# A nanobody against a methyl-accepting chemotaxis protein

A phenylalanine stands out on this helical surface, an aromatic ring with an isoleucine nearby and arginines and glutamates all around. It belongs to our target, a methyl-accepting chemotaxis protein from Pseudomonadota. Every structure here is a computer model, and whether a substitution helps, hurts or leaves binding alone is calculated, never measured.

Here is the target: MPNETIRVNLVNAINEMNKLLEVCNDENQKFEIRIKIRELFQRLDRVIVATLDSGTPEFAEAIESLKSLTAKAIEAKQSLDKVAETINKAAEAIGKVEKLVKNVVGVLAIL

And here is the starting nanobody: DVQLQASGGGSVQAGGSLRLSCVASQNISIFFYVGWYRQVPGSQRERVALIMDDEIRYAGSVEGRFTISRDNAKNSIYLQMNNLKPEDSAVYYCRADNYFSYWGQGTQVTVSS

Computed backbone of the complex, before any changes:
């Protein structure tokens, strides 16, 4: 259940970032978006196999950051001057998810 | 846990060359992303060069002067820096990413006029 909650929010963020990539005009920003999408997918793979505790501040922060990213990506499709902020929010969300999965016995330590 | 150890920094005159090295404690072939970043005091860390899978990209300010490479047999990532300019002075950090982001401790590059 905690893993599904994070997974859904990651998938939502990835989907909106992909839609933003399709309308973005600046080649440097497009490349940054591609990097962030790849980083989000890598963290999604970690979330699928991690043992997560939904009662932690790290869990709540990750969910909040992913929802904020999703909302900003939707907004940026209509106002491309907000793409730079969306890239920054993606970096924040990736960091929050990484912090969440790094503190548990996870994929790399067991596999 | 992966540890990255950066080295090769130093002081050179403008027009000079340096080669930075970053040695990983584990096999670097598992990383989808390896790169070099730099930071001057008071500024955000900026990406200088990266390898993402087989794709190589450079910051515009260093393109044609810097070359990133990796040697999986030596667990090493390199940055060859040619025709150095004073604005290239910074602390240089290596990065590697798969499931987590791993950073080296940095190596100082100082380019004098």
């Amino acid at each position: 259940m905690p893993n599904e909650t994070i997974r859904v929010n990651l998938v939502n963020a990835i989907n909106e970032m992909n839609k933003l990539l399709e309308v973005c005009n600046d080649e440097n920003q497009k490349f940054e978006i591609r990097i962030k999408i790849r980083e989000l997918f890598q963290r999604l793979d970690r979330v699928i196999v991690a043992t997560l505790d939904s009662g932690t501040p790290e869990f709540a922060e990750a969910i909040e950051s992913l929802k904020s990213l999703t909302a900003k990506a939707i907004e940026a499709k209509q106002s491309l001057d907000k793409v730079a902020e969306t890239i920054n929010k993606a970096a924040e969300a990736i960091g929050k998810v990484e912090k969440l999965v790094k503190n548990v016995v996870g994929v790399l330590a067991i596999l | 846990d992966v540890q990255l150890q950066a080295s090769g920094g130093g002081s050179v005159q403008a027009g000079g060359s340096l080669r930075l090295s970053c040695v990983a404690s584990q096999n670097i072939s598992i990383f989808f992303y390896v790169g070099w970043y730099r930071q001057v005091p008071g500024s955000q860390r900026e990406r200088v060069a990266l390898i993402m899978d087989d794709e190589i990209r450079y910051a515009g300010s260093v393109e044609g002067r810097f070359t990133i490479s990796r040697d999986n047999a030596k667990n090493s990532i390199y940055l060859q820096m040619n025709n150095l300019k004073p604005e290239d002075s910074a602390v240089y950090y290596c990065r590697a990413d798969n499931y987590f982001s791993y950073w080296g401790q940095g190596t100082q590059v100082t380019v004098s006029s």

We number residues sequentially along each chain, without an antibody numbering scheme. Each mutant is built on the best design so far and compared with it.

## CDR1 and CDR2 along the target helix

We begin with L50Y/E55D in CDR2. The binder's Leu50 and Glu55 both rest against the target's Phe31, and Glu55 forms a salt bridge with its Arg34. The pair is predicted to be deleterious, and the model cannot place the mutant reliably. Tyrosine may crowd the ring, or the shorter aspartate may fall short of the arginine.

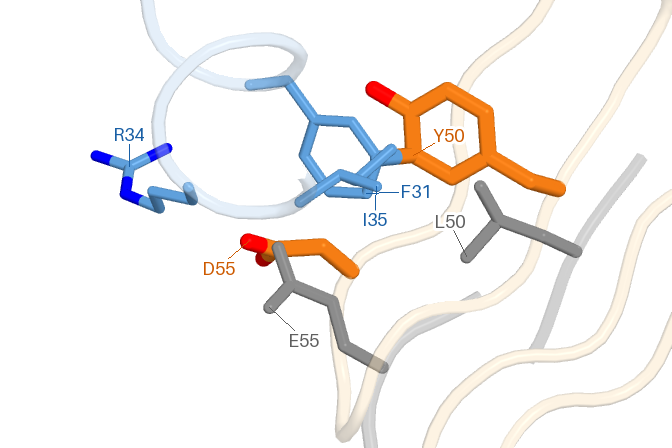
L50Y/E55D near the target's Phe31, Arg34 and Ile35, with old side chains in gray, new ones in orange and target residues in blue. In every panel, a dashed line is a polar contact in that particular model; the text counts only contacts that most of the models share.

Y33G removes a CDR1 ring that lies against the target's Ile35. This mutant scores below the starting design and has no dependable binding mode. Glycine probably leaves the isoleucine uncovered, and may also loosen the loop.

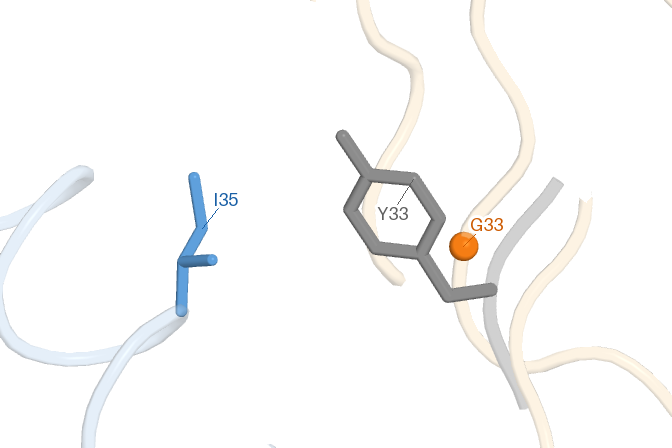
Y33G beside the target's Ile35.

Next door, F32H changes a binder ring that touches the target's Arg38 and Gln42. The substitution is predicted to be neutral, so we stay with the start. Histidine keeps only the Arg38 contact, while the binder's Tyr99 picks up the target's Asp45. A smaller, more polar ring seems acceptable here.

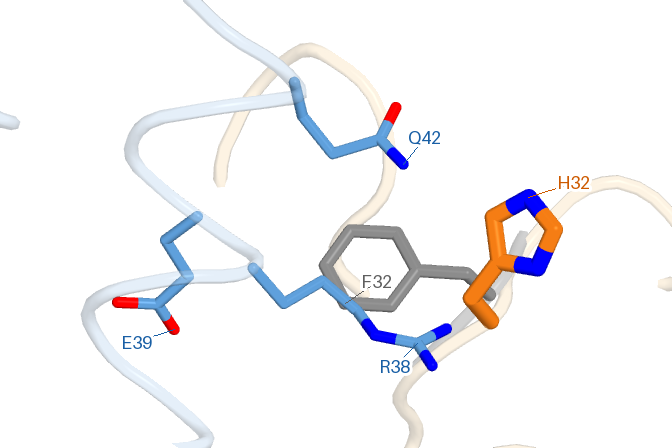
F32H with the target's Arg38, Glu39 and Gln42.

F32Q/L50W replaces that same ring, along with the leucine beside the target's Phe31. Together they are computed to be unfavorable, and no trustworthy complex emerges. Tryptophan may be too bulky at position 50, as tyrosine may have been, but the glutamine could equally be responsible.

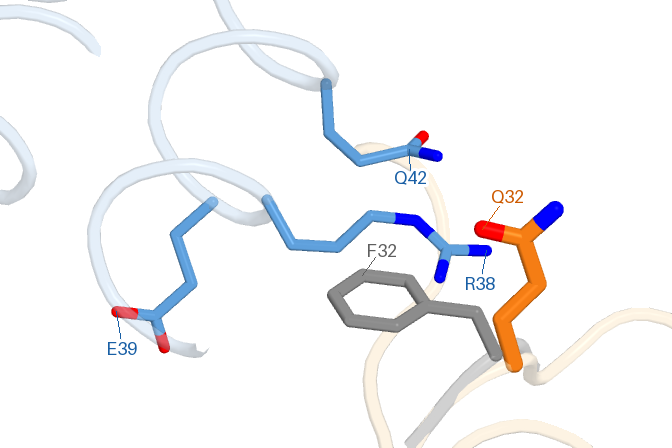
F32Q, laid onto the earlier design's pose, with the target's Arg38, Glu39 and Gln42.

## CDR3 and its charged neighbors

In E55T/S101W, the binder changes the glutamate that meets the target's Phe31 and Arg34, and a CDR3 serine that hydrogen-bonds to its Arg43 and, through the backbone, Glu98. The mutant scores below the start, with its placement uncertain. Threonine cannot form the salt bridge, and tryptophan puts a large ring where a small hydroxyl served; either might account for it.

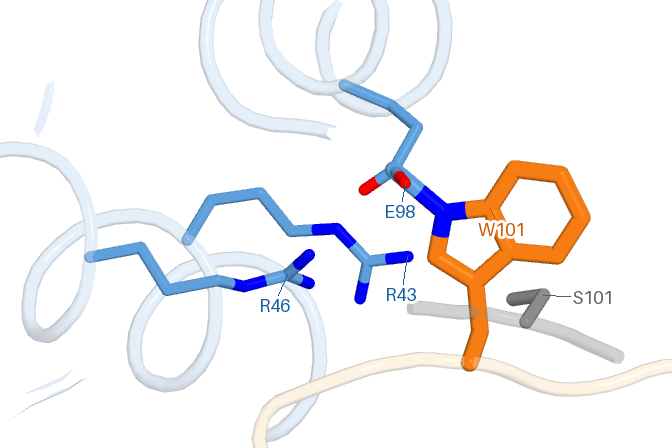
S101W among the target's Arg43, Arg46 and Glu98.

F100L alters a CDR3 ring lying across the target's Arg46, Glu98, Val101 and Lys102. It is predicted to be beneficial, and becomes the best design so far. Leucine touches Glu98 and Lys102; elsewhere the binder's Tyr99 reaches the target's Asp45, and its Arg95 comes close to the like-charged Arg43. These contacts do not readily explain the gain, though a smaller hydrophobic side chain may let the loop settle more comfortably.

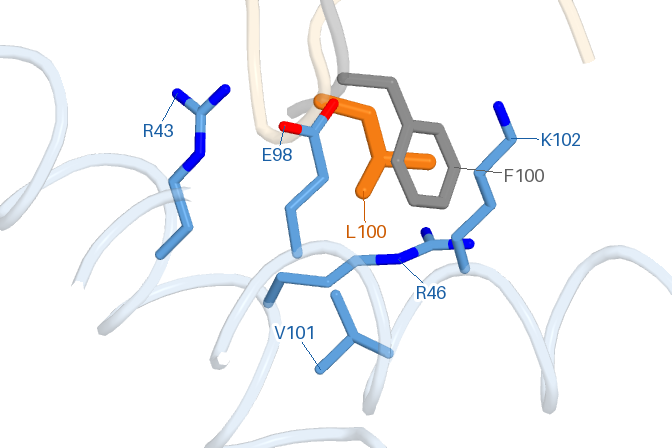
F100L with the target's Arg43, Arg46, Glu98, Val101 and Lys102.

With Leu100 in place, consider F32W/R95E. The binder's Phe32 now touches the target's Arg38, Glu39 and Gln42, while Arg95 pairs with Glu39 and sits near Arg43. The combination is computed to be unfavorable, and yields no convincing pose. Reversing the charge would set one acid against another at Glu39, although the larger ring may contribute too.

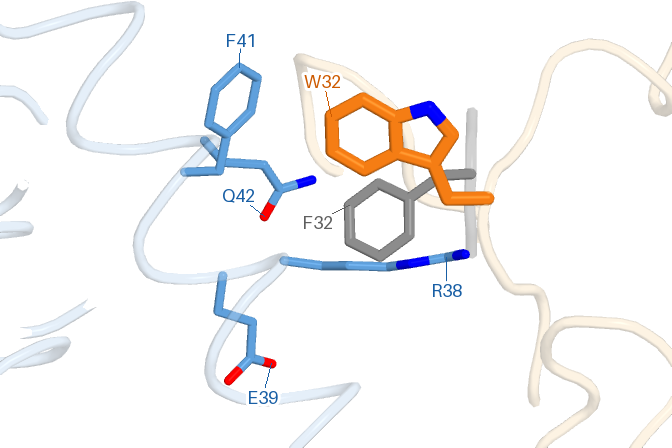
F32W with the target's Arg38, Glu39, Phe41 and Gln42.

N98R lengthens a CDR3 residue that only grazes the target's Gln42. The prediction is that it is deleterious. Arginine reaches the target's terminal Leu111, and the binder's Tyr33 gains Glu39 and its Leu50 gains Ile35, while its Phe32 loses Glu39. The contacts leave the result unexplained, though extra positive charge may be unwelcome near the target's arginines.

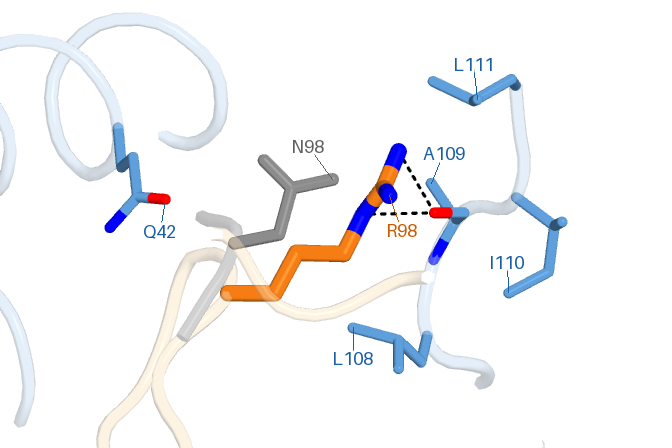
N98R with the target's Gln42 and its tail, Leu108 to Leu111.

## The patch from Phe31 to Arg38

Now take I30R/M52F. The binder's Ile30, in CDR1, has no lasting contact, while Met52, in CDR2, lies on the target's Phe31 and Ile35. This mutant scores far above the best design so far, and we carry both substitutions forward.

The new Arg30 hydrogen-bonds to the backbone of the target's Leu111. Phe52 spreads over the target's Phe31, Arg34, Ile35 and Arg38, and the binder's Tyr99 adds a backbone hydrogen bond to Gln42. A flat ring plausibly suits both the hydrophobic residues and the long arginine side chains, but we cannot divide the credit between the substitutions.

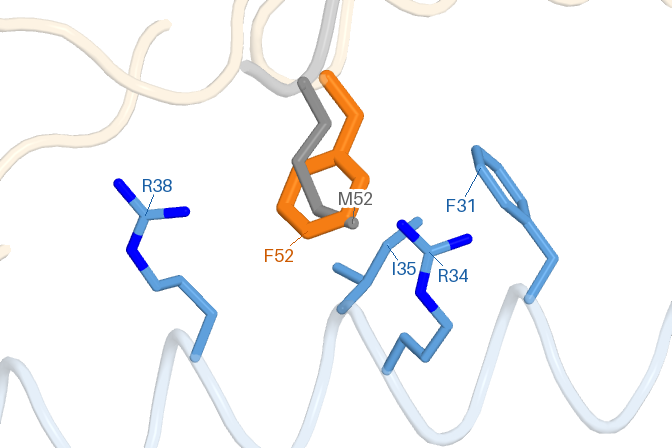
M52F against the target's Phe31, Arg34, Ile35 and Arg38.

L50Y/F52L changes that new ring and the binder leucine that shares the target's Phe31 with it. The pair is predicted to be strongly deleterious, and the model finds no reliable arrangement. Leucine probably covers less of the patch, and tyrosine may crowd position 50, but neither is tested alone.

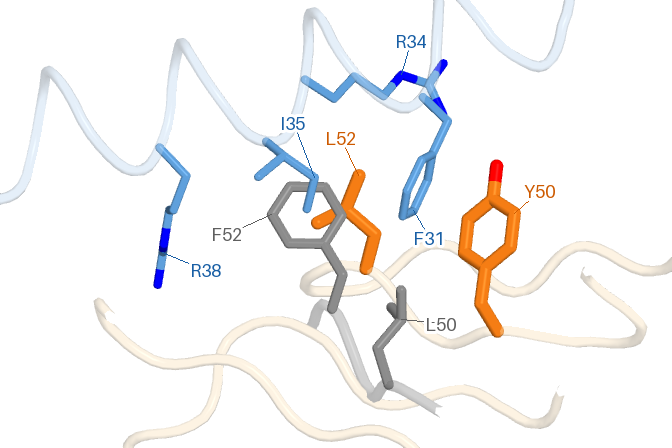
L50Y/F52L with the target's Phe31, Arg34, Ile35 and Arg38.

D53G removes the CDR2 aspartate that forms a salt bridge with the target's Arg38. The result is computed to be unfavorable. Glycine makes no lasting contact, and the binder's Arg30 loses its bond to the target's Leu111. The charge pair likely helps hold this loop in place.

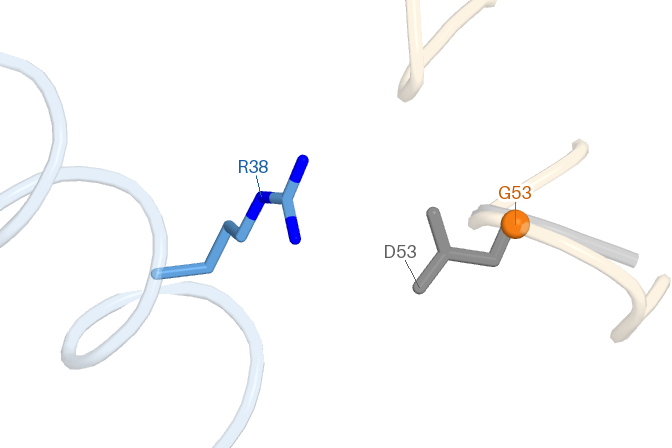
D53G beside the target's Arg38.

F52I/L100M replaces the binder's ring on this patch and its CDR3 leucine, which in the current model touches the target's Arg46 and Glu98. It scores far below the best design so far. Isoleucine keeps the target's Phe31 and Ile35 but misses Arg34 and Arg38, while methionine touches Glu98 and Lys102. The binder's Asn98 gains a hydrogen bond to Gln42, but its Arg30, Phe32 and Glu55 each lose a contact. Reduced coverage of the patch is a plausible cause, though methionine may share the blame.

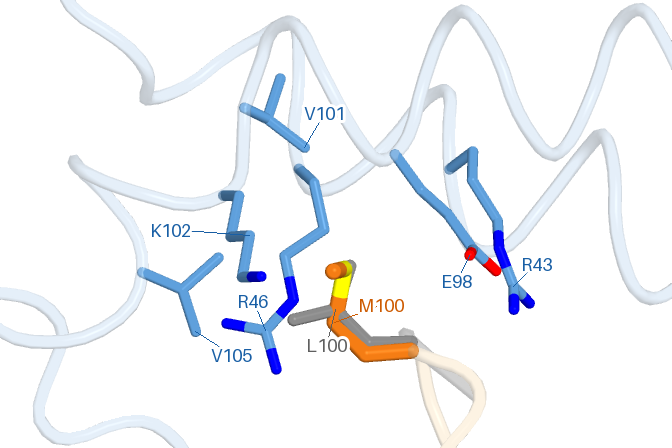
L100M with the target's Arg43, Arg46, Glu98, Val101, Lys102 and Val105.

F52I/R57W combines the same isoleucine with a change to the binder's Arg57, which like Phe52 leans on the target's Phe31. The computed effect is strongly unfavorable, and the binding mode is left unresolved. Losing the ring at 52 may again matter, and tryptophan may be hard to fit beside it.

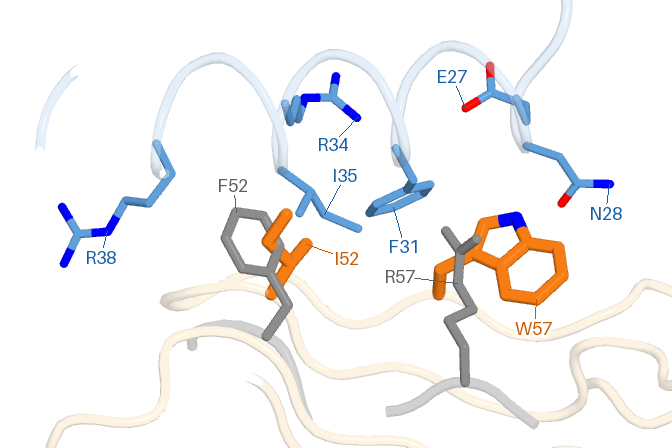
F52I/R57W with the target's Glu27, Asn28, Phe31, Arg34, Ile35 and Arg38.

F52Y adds only a hydroxyl to the binder ring that covers the target's Phe31, Arg34, Ile35 and Arg38. It is predicted to be strongly deleterious. Tyrosine loses Arg34, and the binder's Arg30 lets go of Leu111, although its Asn98 gains a hydrogen bond to Gln42. Since this substitution stands alone, we can infer that aromaticity is not enough: the site seems to leave little room for a polar tip.

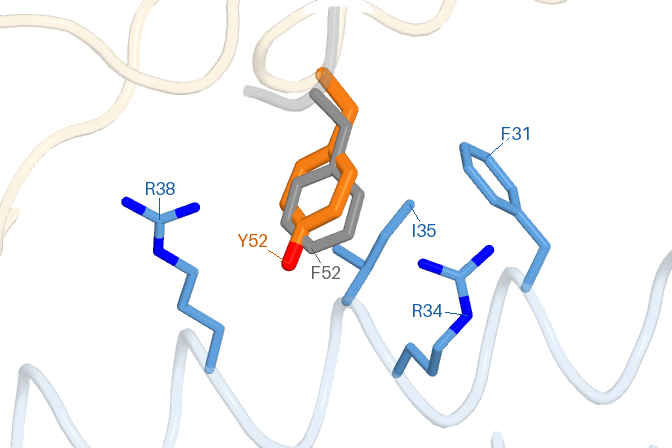
F52Y against the target's Phe31, Arg34, Ile35 and Arg38.

## Across the three loops

Q26I/L100R changes a CDR1 glutamine with no lasting contact and the CDR3 leucine beside the target's Arg46 and Glu98. This mutant scores below the best design so far. Ile26 stays out of the interface, while Arg100 lands near the target's Arg46. The binder's Asn98 and Tyr99 gain contacts, but its Arg30 and Phe32 lose some, and its Asp97 loses the salt bridge to Arg43. Charge repulsion is a likely explanation, though the isoleucine could act indirectly.

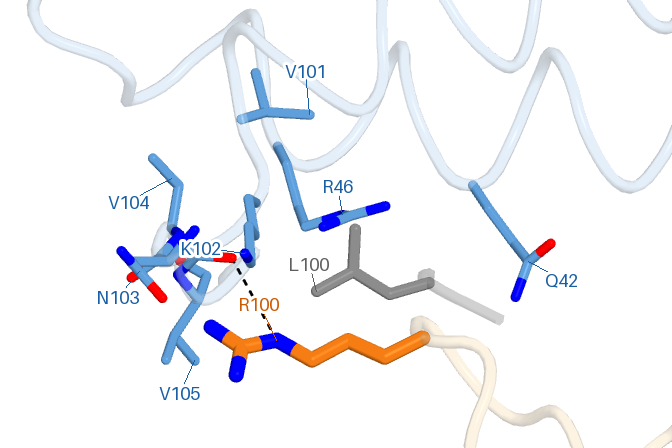
L100R with the target's Gln42, Arg46 and Val101 to Val105.

F32L trades the CDR1 ring on the target's Arg38, Glu39 and Gln42 for an aliphatic side chain. Its predicted effect is neutral, so phenylalanine stays. Leucine touches the same residues, and the binder's Tyr33 gains Glu39, perhaps offsetting bonds lost by its Arg30, Arg95 and Ser101. Apparently position 32 needs no ring, and the Arg30 hydrogen bond is not indispensable.

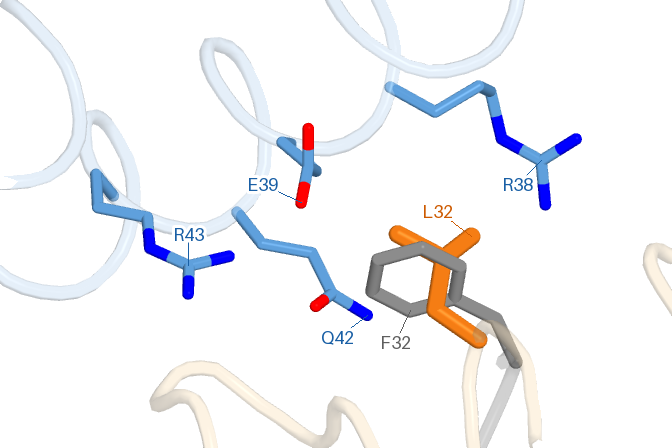
F32L with the target's Arg38, Glu39, Gln42 and Arg43.

F52Q/L100R puts polar side chains in place of the binder's ring on the Phe31 patch and its leucine by the target's Arg46. The pair is computed to be strongly unfavorable, with no credible pose. Glutamine probably covers the hydrophobic surface poorly, and arginine may again meet repulsion.

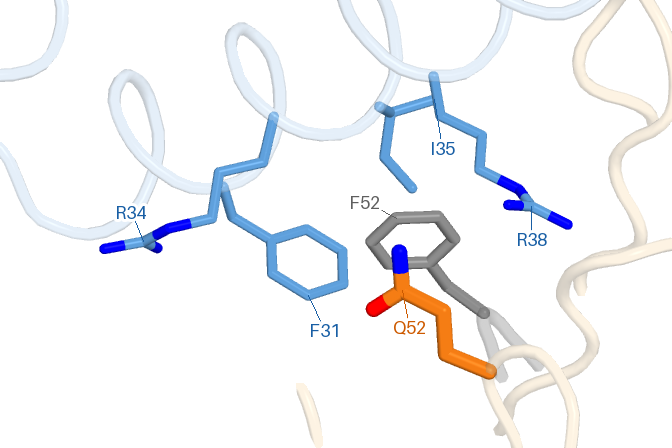
F52Q with the target's Phe31, Arg34, Ile35 and Arg38.

## The whole interface

The best design overall carries I30R/M52F/F100L. It scores far above the start, and its modelled interface is moderately confident.

Its sequence is: DVQLQASGGGSVQAGGSLRLSCVASQNISRFFYVGWYRQVPGSQRERVALIFDDEIRYAGSVEGRFTISRDNAKNSIYLQMNNLKPEDSAVYYCRADNYLSYWGQGTQVTVSS

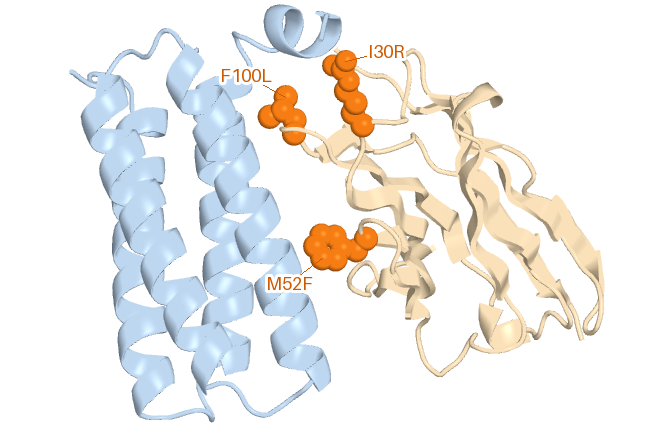
The final complex, with the target in pale blue, the binder in pale orange and the side chains that differ from the start as orange spheres.

So what does this target want? The predictions favor phenylalanine at binder position 52, covering the target's Phe31, Arg34, Ile35 and Arg38. Tyrosine there is much worse, as is every mutant carrying leucine, isoleucine or glutamine, although those came with other substitutions. Around it, they favor keeping the binder's Tyr33 on Ile35 and its Asp53 paired with Arg38, with glycine to be avoided at both.

In CDR3, the predictions favor leucine at 100 over phenylalanine, and caution against arginine at 98 and probably at 100. Position 32 is more forgiving, accepting phenylalanine, histidine or leucine. Arg30 belongs to the best design, but its own contribution is uncertain.

On weaker evidence, from paired substitutions, the models favor keeping the binder's Glu55 opposite the target's Arg34 and its Arg95 opposite Glu39, and avoiding large rings at binder positions 50, 57 and 101. The preferred binder offers a close-fitting nonpolar surface to the target's Phe31 and Ile35, and answers the surrounding charges with opposite ones.